Biochemist: The surface this antibody Fv covers is mostly loops, with a few strand residues, on an F5/8 type C domain-containing protein from Actinomycetes.

The target: MALGRPTTASTYQSDGYGGCPCTPALATDGRNDTRWASTWADPQWLQVDLGSVRQLGHAQLVWESAYGKAYTIKVSDDGQNWRTAYATSSGDGGVDDFDLSASGRYVRLELTRRGTGYGYSLFHFGVHG

The starting design: VH: QVQLVQSGAEVKKPGASVKVSCKASGYTDTGDEAHWVRQAPGQGLEWMGTIFVTVGDTNYAQKFQGRVSMTRDTSTSTVYMELSSLRYEDTAVYYCARLKEPDEDEEESTEGIILEYWGQGTLVTVSS VL: QSVLTQPASVSGSPGQSITISCTGTSSDVEGLAYVSWYQQHPGKAPKLMIYEVSKRPSGVSSRFSGSKSGNTASLTISGLQAEDEADYYCFSPAGYYTNVFGGGTKLTVL

Backbone model:
């Protein structure tokens, strides 16, 4: 659902290191060798516009080393009014797979606690029905 | 509260290896990374690399690629730095450092890499 | 490439103010906005004095302050005291999971 969809974020690393600029679109391009990476701060967010209201059954996060320890998946029909679909304070990096039971057009990953001192680094953000 | 205790001083010959340990205690939130920094006599601080404790990933300064290995033992809250093919210029004090813990107060965020906690240092002397 | 340049030494008299500069390159270091400063006395481990450009950890004297303008971060010590005589290092995240210290500045209190 998210593949190739418009993706925005709070910040991203624009330098040439590690394949940057590490823009938000690189988290939703279907590749696990490109990444979105934020600046070295909390909080951060990454958001995908699915184009229409969709039923959401599953999400996947594929982290590089700099994972999110605490984060929330929020959904919205209008980009203004948000509902929580998933939350954790115990993220452990690698591949995070989890079920959703929600509908929405906009899917926002809200990241409140970095697992490392580096900016969040995300190879893939997937959303499925 | 937070304390980092390193292994004792070492004397090594050129070509040998050394492994320095750093045990952490007193953390209220286990930081996921440890940094290694060295200081040759009369010189400045030199960042060597990071180990991410949860995932086991490492990132090393280019200068040390191929000679340094950082590992961890989560059951003892201990990280290790091993430097191989030692040279005379590797004589230095080796420090481990860990990040400032997040403030409990929501008014302030912690940004960047902030080395609040330091071990006492381990002198490694390379001599014939 | 050297990322963080500091003067090798600075000096001042008791009661004066001094400033130590830390200059990065513009294209390779976005991390200067996250600079931290460390004080080191002979034979001791470094001590965190300033983080996030200008914040002081608990227990650090308000005589220590930090600022940033352009590509240069600065540590200012007011009301110099004999115990301020030490080496001072800036530090920032840099590049792909890397970090860098400045070359260090020896502060002498005359």
């Amino acid at each position: 659902m998210a593949l190739g969809r418009p993706t925005t974020a709070s910040t991203y690393q624009s330098d040439g290191y590690g394949g940057c600029p590490c823009t938000p679109a690189l988290a939703t391009d279907g590749r696990n060798d490109t990444r979105w990476a934020s600046t070295w701060a909390d909080p951060q967010w990454l958001q995908v516009d699915l184009g229409s209201v969709r039923q959401l059954g599953h999400a996947q996060l594929v982290w590089e080393s700099a994972y999110g320890k605490a984060y929330t998946i929020k959904v919205s029909d209008d980009g203004q009014n948000w509902r929580t679909a998933y939350a954790t304070s115990s993220g452990d990096g690698g591949v995070d797979d989890f079920d959703l039971s929600a509908s929405g057009r906009y899917v926002r990953l809200e990241l409140t606690r970095r697992g490392t001192g580096y900016g969040y680094s995300l190879f893939h953000f997937g959303v499925h029905g | 509260q937070v304390q980092l205790v390193q292994s004792g001083a070492e004397v090594k010959k050129p070509g040998a290896s050394v492994k320095v340990s750093c045990k952490a205690s007193g953390y209220t939130d286990t930081g996921d990374e440890a940094h290694w920094v060295r200081q040759a006599p009369g010189q400045g601080l030199e960042w060597m690399g990071t180990i991410f404790v949860t995932v086991g990933d490492t990132n090393y300064a280019q200068k040390f690629q191929g000679r340094v290995s950082m590992t961890r033992d989560t059951s003892t809250s201990t990280v290790y730095m091993e430097l191989s093919s030692l040279r005379y210029e590797d004589t230095a004090v080796y420090y481990c450092a860990r990040l400032k813990e997040p403030d409990e107060d929501e008014e302030e965020s912690t940004e960047g890499i902030i080395l609040e906690y330091w071990g006492q240092g381990t002198l490694v002397t390379v001599s014939s | 490439q050297s990322v963080l340049t500091q003067p090798a030494s600075v000096s001042g008299s008791p009661g004066q103010s001094i400033t130590i500069s830390c200059t990065g390159t513009s294209s390779d270091v976005e991390g200067l906005a996250y600079v931290s400063w460390y004080q080191q006395h002979p034979g001791k481990a470094p001590k965190l004095m300033i983080y996030e450009v200008s914040k002081r950890p608990s227990g650090v004297s308000s005589r220590f302050s930090g600022s940033k303008s352009g590509n240069t971060a600065s540590l200012t010590i007011s009301g110099l005291q004999a115990e301020d005589e030490a080496d001072y290092y800036c530090f920032s995240p840099a590049g792909y999971y890397t970090n860098v210290f400045g070359g260090g500045t020896k502060l002498t209190v005359l």

Structural biologist: Every structure and binding effect here comes from evaluating modelled interfaces, not from measurement. H: and L: mark the binder's heavy and light chains, each numbered sequentially; unprefixed residues are the target's. Each variant is built on, and compared with, the best design so far.

Biochemist: Take H:Thr50Gly/L:Tyr34Leu. The threonine grazes Tyr118; the tyrosine hydrogen-bonds to Thr39 and rests against Trp40. Is predicted binding stronger or weaker?

Structural biologist: Much weaker, with no reliable binding mode. Leucine lacks both ring and hydroxyl, a plausible cause, but the glycine may contribute.

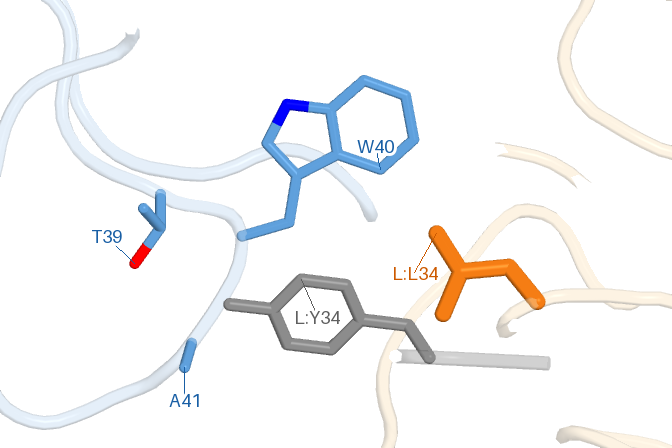
L:Tyr34Leu beside Thr39, Trp40 and Ala41, with the old side chain gray, the new one orange and target residues blue. The close-ups each come from a single predicted structure, whose polar contacts are dashed; some don't hold up in repeat predictions, and the text doesn't count them.

Biochemist: L:Tyr96, in CDR-L3, lies against Tyr17, Gly18, Arg35 and Glu64, hydrogen-bonding to the last. How does L:Tyr96Ser affect modelled binding?

Structural biologist: Negatively. Serine only brushes Tyr17, and is probably too short to span that patch.

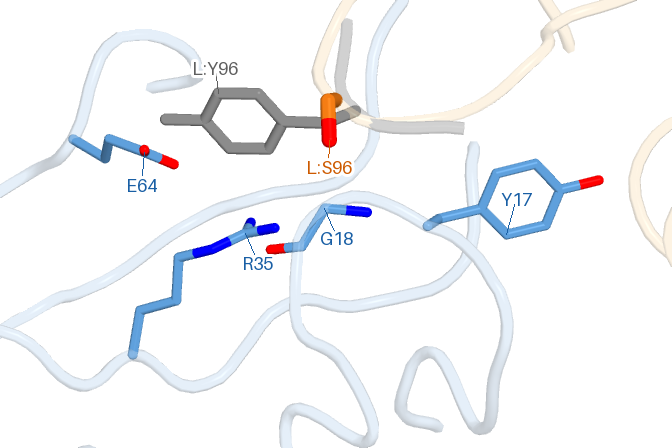
L:Tyr96Ser with Tyr17, Gly18, Arg35 and Glu64.

Biochemist: H:Thr110, in CDR-H3, hydrogen-bonds to Arg114 through its backbone. Is H:Thr110Ala likely to be harmful?

Structural biologist: No, it is predicted to be neutral. Alanine keeps that bond, which needs no particular side chain. The starting design stays.

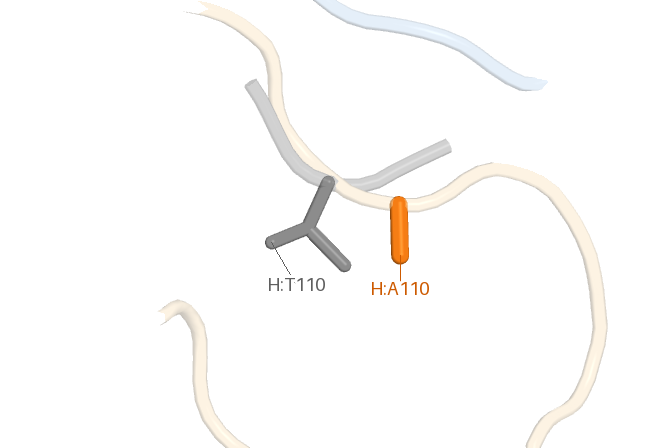
H:Thr110Ala, with no target residue near enough to draw.

Biochemist: L:Glu30, in CDR-L1, hydrogen-bonds to Ser14 but sits near the similarly charged Asp15. Is L:Glu30Tyr a gain or a loss?

Structural biologist: Seemingly a wash in the predictions. Tyrosine settles against Asp15, but the Ser14 bond and backbone bonds to Trp40 and Tyr118 disappear, perhaps offsetting any relief from repulsion.

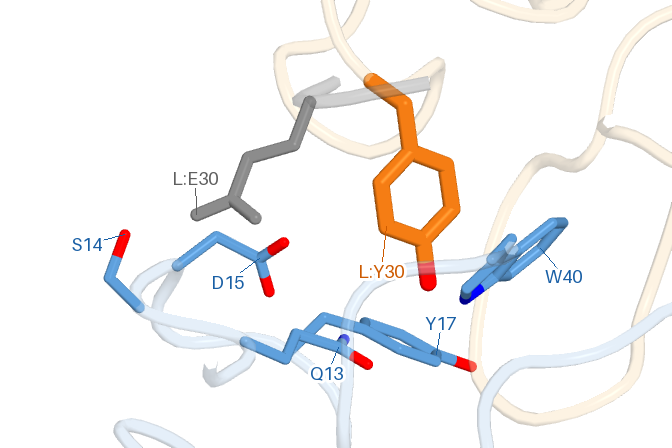
L:Glu30Tyr with Ser14, Asp15, Tyr17 and Trp40.

Biochemist: L:Tyr97 nestles among Glu64, Ser65, Ala66 and Tyr118, hydrogen-bonding to all but Ser65, while L:Thr98 skims Tyr118. Is L:Tyr97Trp/L:Thr98Val an improvement or a regression?

Structural biologist: A large predicted regression, with no convincing placement on the target. Tryptophan may be too bulky and lacks the hydroxyl, though the valine confounds that reading.

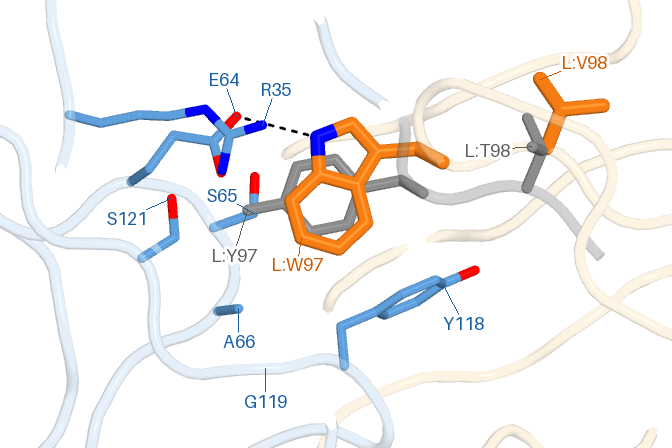
L:Tyr97Trp/L:Thr98Val with Glu64, Ser65, Ala66 and Tyr118.

Biochemist: H:Gly31, in CDR-H1, has no lasting contact, and L:Glu30 still sits by Ser14 and Asp15. Should I worry about H:Gly31Tyr/L:Glu30Lys?

Structural biologist: No, it is expected to enhance binding, and both mutations carry forward. The tyrosine covers Arg114, Thr116 and Gly117, and the lysine meets Tyr17. Added packing and a positive charge near Asp15 could each help; their shares are unknown.

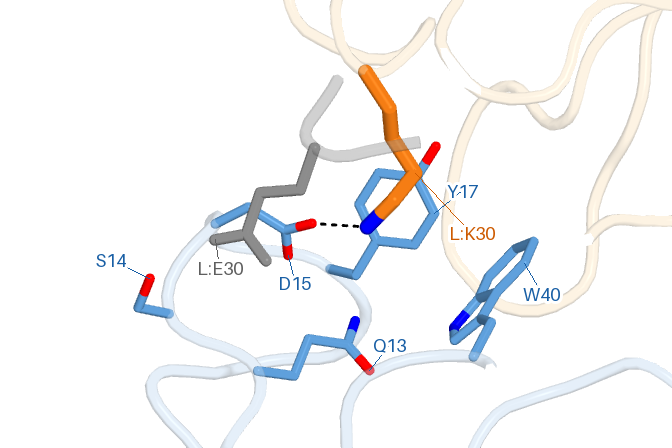
L:Glu30Lys with Ser14, Asp15, Tyr17 and Trp40.

Biochemist: L:Tyr96 touches Gly18 and Arg35, L:Tyr97 lines Ser65, Ala66 and Tyr118, and both hydrogen-bond to Glu64. With L:Tyr96Phe/L:Tyr97Gly, is computed binding stronger or weaker?

Structural biologist: Far weaker, and the complex becomes uncertain. Both hydroxyls and one ring are gone, so Glu64 presumably loses both partners.

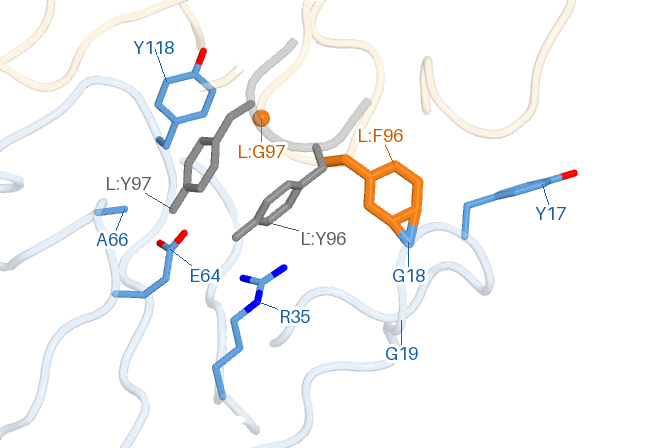
L:Tyr96Phe/L:Tyr97Gly with Gly18, Arg35, Glu64, Ala66 and Tyr118.

Biochemist: H:Val55, in CDR-H2, leans on Tyr67 and Gly93; H:Pro102, in CDR-H3, makes no consistent contact. What does H:Val55Lys/H:Pro102Arg do to predicted binding?

Structural biologist: It helps, giving a new best design so far. The lysine stays against Gly93 and forms a salt bridge with Asp92. The arginine hydrogen-bonds to the Arg114 backbone, albeit near positive Lys69 and Arg113. Those new bonds probably outweigh the repulsion, but neither mutation is tested alone.

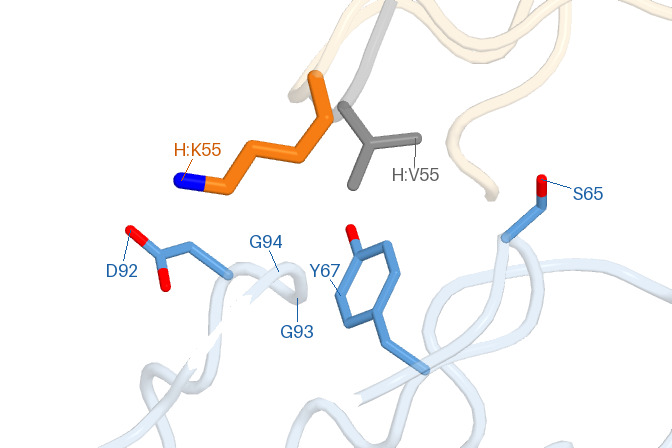
H:Val55Lys with Tyr67, Asp92 and Gly93.

Biochemist: Also in CDR-H2, H:Phe52 presses against Ser65, Thr116 and Tyr118, and H:Asp57 hydrogen-bonds to Ser65. Is H:Phe52Ser/H:Asp57Met likely to hurt?

Structural biologist: Yes, badly by prediction, leaving no dependable binding geometry. Losing the ring, the hydrogen bond or both could be responsible.

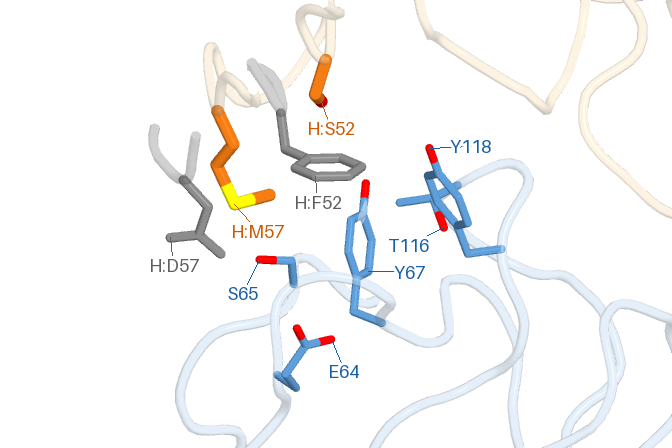
H:Phe52Ser/H:Asp57Met with Ser65, Thr116 and Tyr118.

Biochemist: H:Asp105, in CDR-H3, has no regular partner on the target. Would you call H:Asp105Ser a gain or a loss?

Structural biologist: Neither, in the model, so it is not kept. Serine finds no partner either, suggesting this position lies outside the interface.

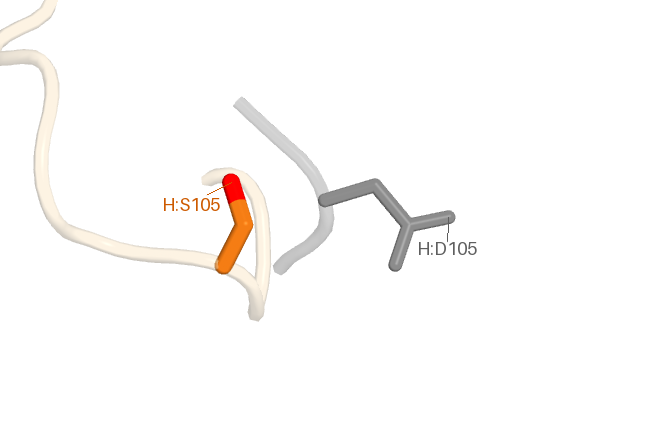
H:Asp105Ser, with no target residue close enough to show.

Biochemist: L:Tyr96 still contacts Gly18 and Arg35 and hydrogen-bonds to Glu64. Does L:Tyr96Glu improve on the best design so far, or regress?

Structural biologist: It is predicted to regress. Glutamate touches Gly18 and gains a salt bridge with Arg35, but puts negative charge beside Glu64. Together with the serine result, that suggests the patch prefers a large, neutral hydrogen-bond donor.

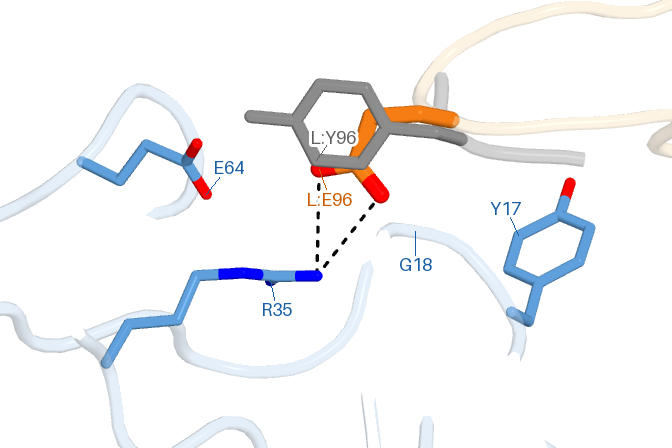
L:Tyr96Glu with Tyr17, Gly18, Arg35 and Glu64.

Biochemist: Now H:Phe52Ser alone, replacing the ring against Ser65, Thr116 and Tyr118. Should that worry me?

Structural biologist: Yes, binding is predicted to worsen sharply, again without a credible complex. This mutation suffices for a loss like the earlier pair's, probably because serine cannot fill the space between those target loops.

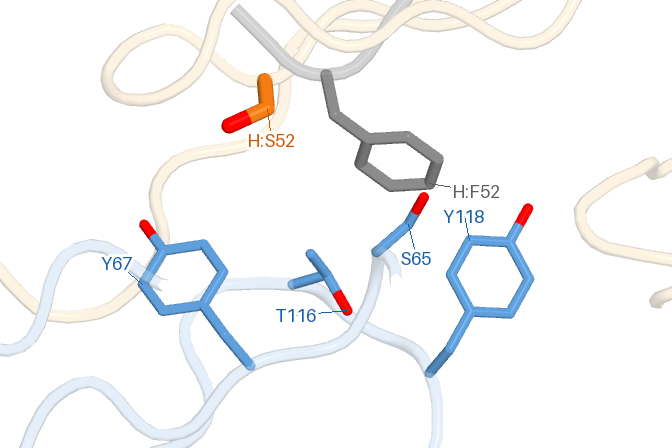
H:Phe52Ser with Ser65, Tyr67, Thr116 and Tyr118.

Biochemist: H:Ser109, in CDR-H3, hydrogen-bonds to the Asp42 backbone, and L:Tyr97 sits among Glu64, Ser65, Ala66 and Tyr118. Is H:Ser109Phe/L:Tyr97Ser expected to bind more strongly or weakly?

Structural biologist: Much more weakly. Phenylalanine touches Asp42 without the bond, the new serine hardly reaches Glu64 or Tyr118, and L:Lys30 loses its hold on Asp15, Tyr17 and Trp40. I suspect the missing tyrosine most, though both mutations remove bonds.

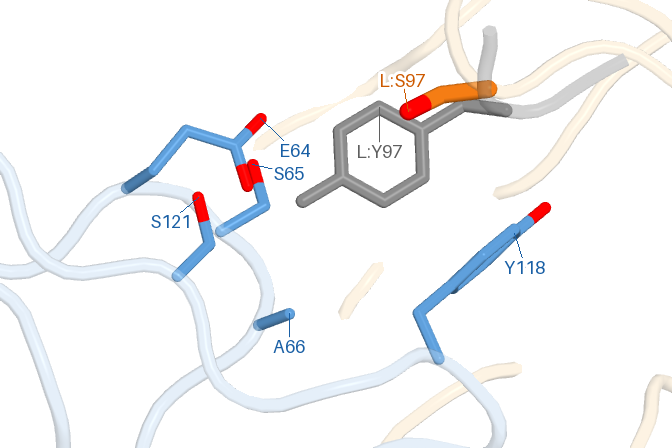
L:Tyr97Ser with Glu64, Ser65, Ala66 and Tyr118.

Biochemist: H:Glu111, also in CDR-H3, rests on Trp40 and Ala41. How is computed binding affected by H:Glu111Gly?

Structural biologist: Positively, and this becomes the best design so far. Glycine makes a backbone-to-backbone hydrogen bond with Trp40. Its small size and flexibility probably let the loop approach in a suitable shape.

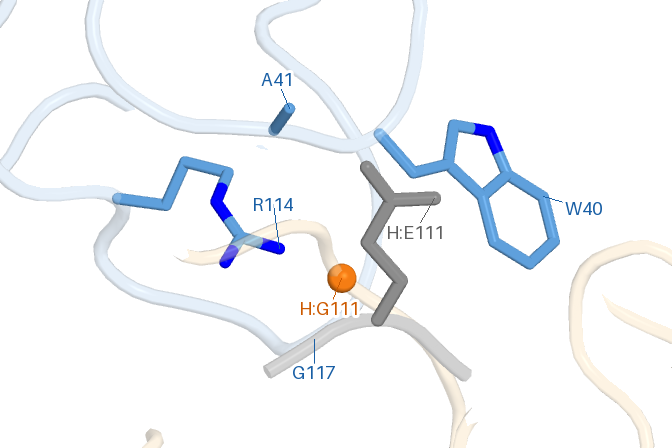
H:Glu111Gly with Trp40, Ala41, Arg114 and Gly117.

Biochemist: H:Thr110 now just brushes Trp40 and Arg114, while L:Tyr97 keeps its packing and its bonds to Glu64 and Ala66. Is H:Thr110Val/L:Tyr97Thr likely to do harm?

Structural biologist: Yes, considerable harm is predicted. Valine's backbone bonds to Arg114, but the new threonine manages only a backbone bond to Tyr118, and L:Tyr96 no longer lies against Glu64. Since H:Thr110 tolerated alanine, the lost tyrosine is the likelier cause.

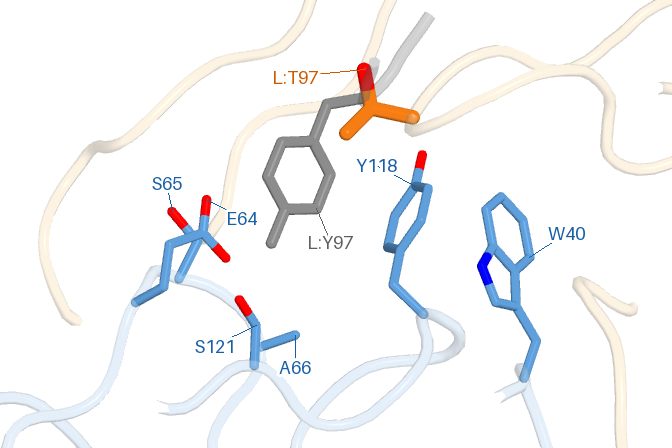
L:Tyr97Thr with Glu64, Ser65, Ala66 and Tyr118.

Biochemist: H:Phe52 still meets Ser65, Thr116 and Tyr118, and H:Ser109 now only grazes Ala41, Asp42 and Arg114. Is H:Phe52Tyr/H:Ser109Asn a gain or a loss?

Structural biologist: A predicted loss. Asparagine touches Asp42 and hydrogen-bonds to Arg114, but tyrosine keeps only Ser65 and Thr116, and nearby H:Lys55 and H:Asp57 lose some packing. The added hydroxyl may displace the ring, though the mutations cannot be separated.

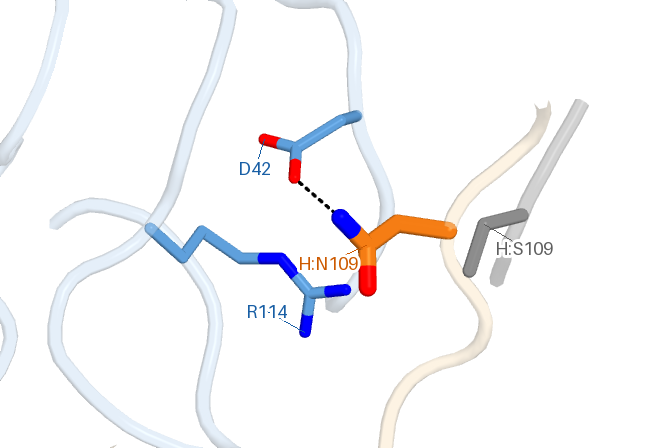
H:Ser109Asn with Asp42 and Arg114.

Biochemist: Which design is best overall?

Structural biologist: The one carrying H:Gly31Tyr/H:Val55Lys/H:Pro102Arg/H:Glu111Gly/L:Glu30Lys. It is predicted to bind far better than the start, with a confidently modelled interface in which H:Arg102 now forms a salt bridge with Asp42.

Its sequence: VH: QVQLVQSGAEVKKPGASVKVSCKASGYTDTYDEAHWVRQAPGQGLEWMGTIFVTKGDTNYAQKFQGRVSMTRDTSTSTVYMELSSLRYEDTAVYYCARLKERDEDEEESTGGIILEYWGQGTLVTVSS VL: QSVLTQPASVSGSPGQSITISCTGTSSDVKGLAYVSWYQQHPGKAPKLMIYEVSKRPSGVSSRFSGSKSGNTASLTISGLQAEDEADYYCFSPAGYYTNVFGGGTKLTVL

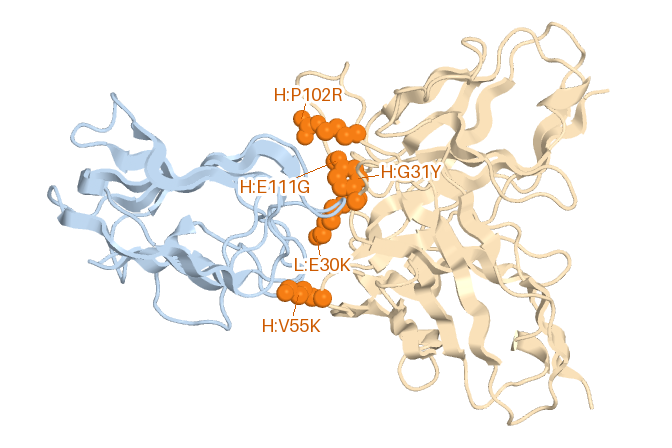
The final complex, target pale blue and binder pale orange, with side chains that differ from the start as orange spheres.

Biochemist: So what does this target want from a binder?

Structural biologist: The predictions favor an aromatic core: H:Phe52 against Ser65, Thr116 and Tyr118, with L:Tyr96 and L:Tyr97 both hydrogen-bonding to Glu64. L:Tyr34 on Trp40 probably belongs too, although it and L:Tyr97 are only ever changed alongside another mutation.

Around that core, they favor H:Gly111 for backbone bonding to Trp40. They also favor, as pairs, H:Tyr31 on Thr116 with L:Lys30 near Asp15, and H:Lys55 by Asp92 with H:Arg102 by Asp42. H:Asp105 and H:Thr110 look tolerant of small replacements.

They disfavor shrinking the core rings or placing an acid beside Glu64, and even swapping one core aromatic for another looks risky.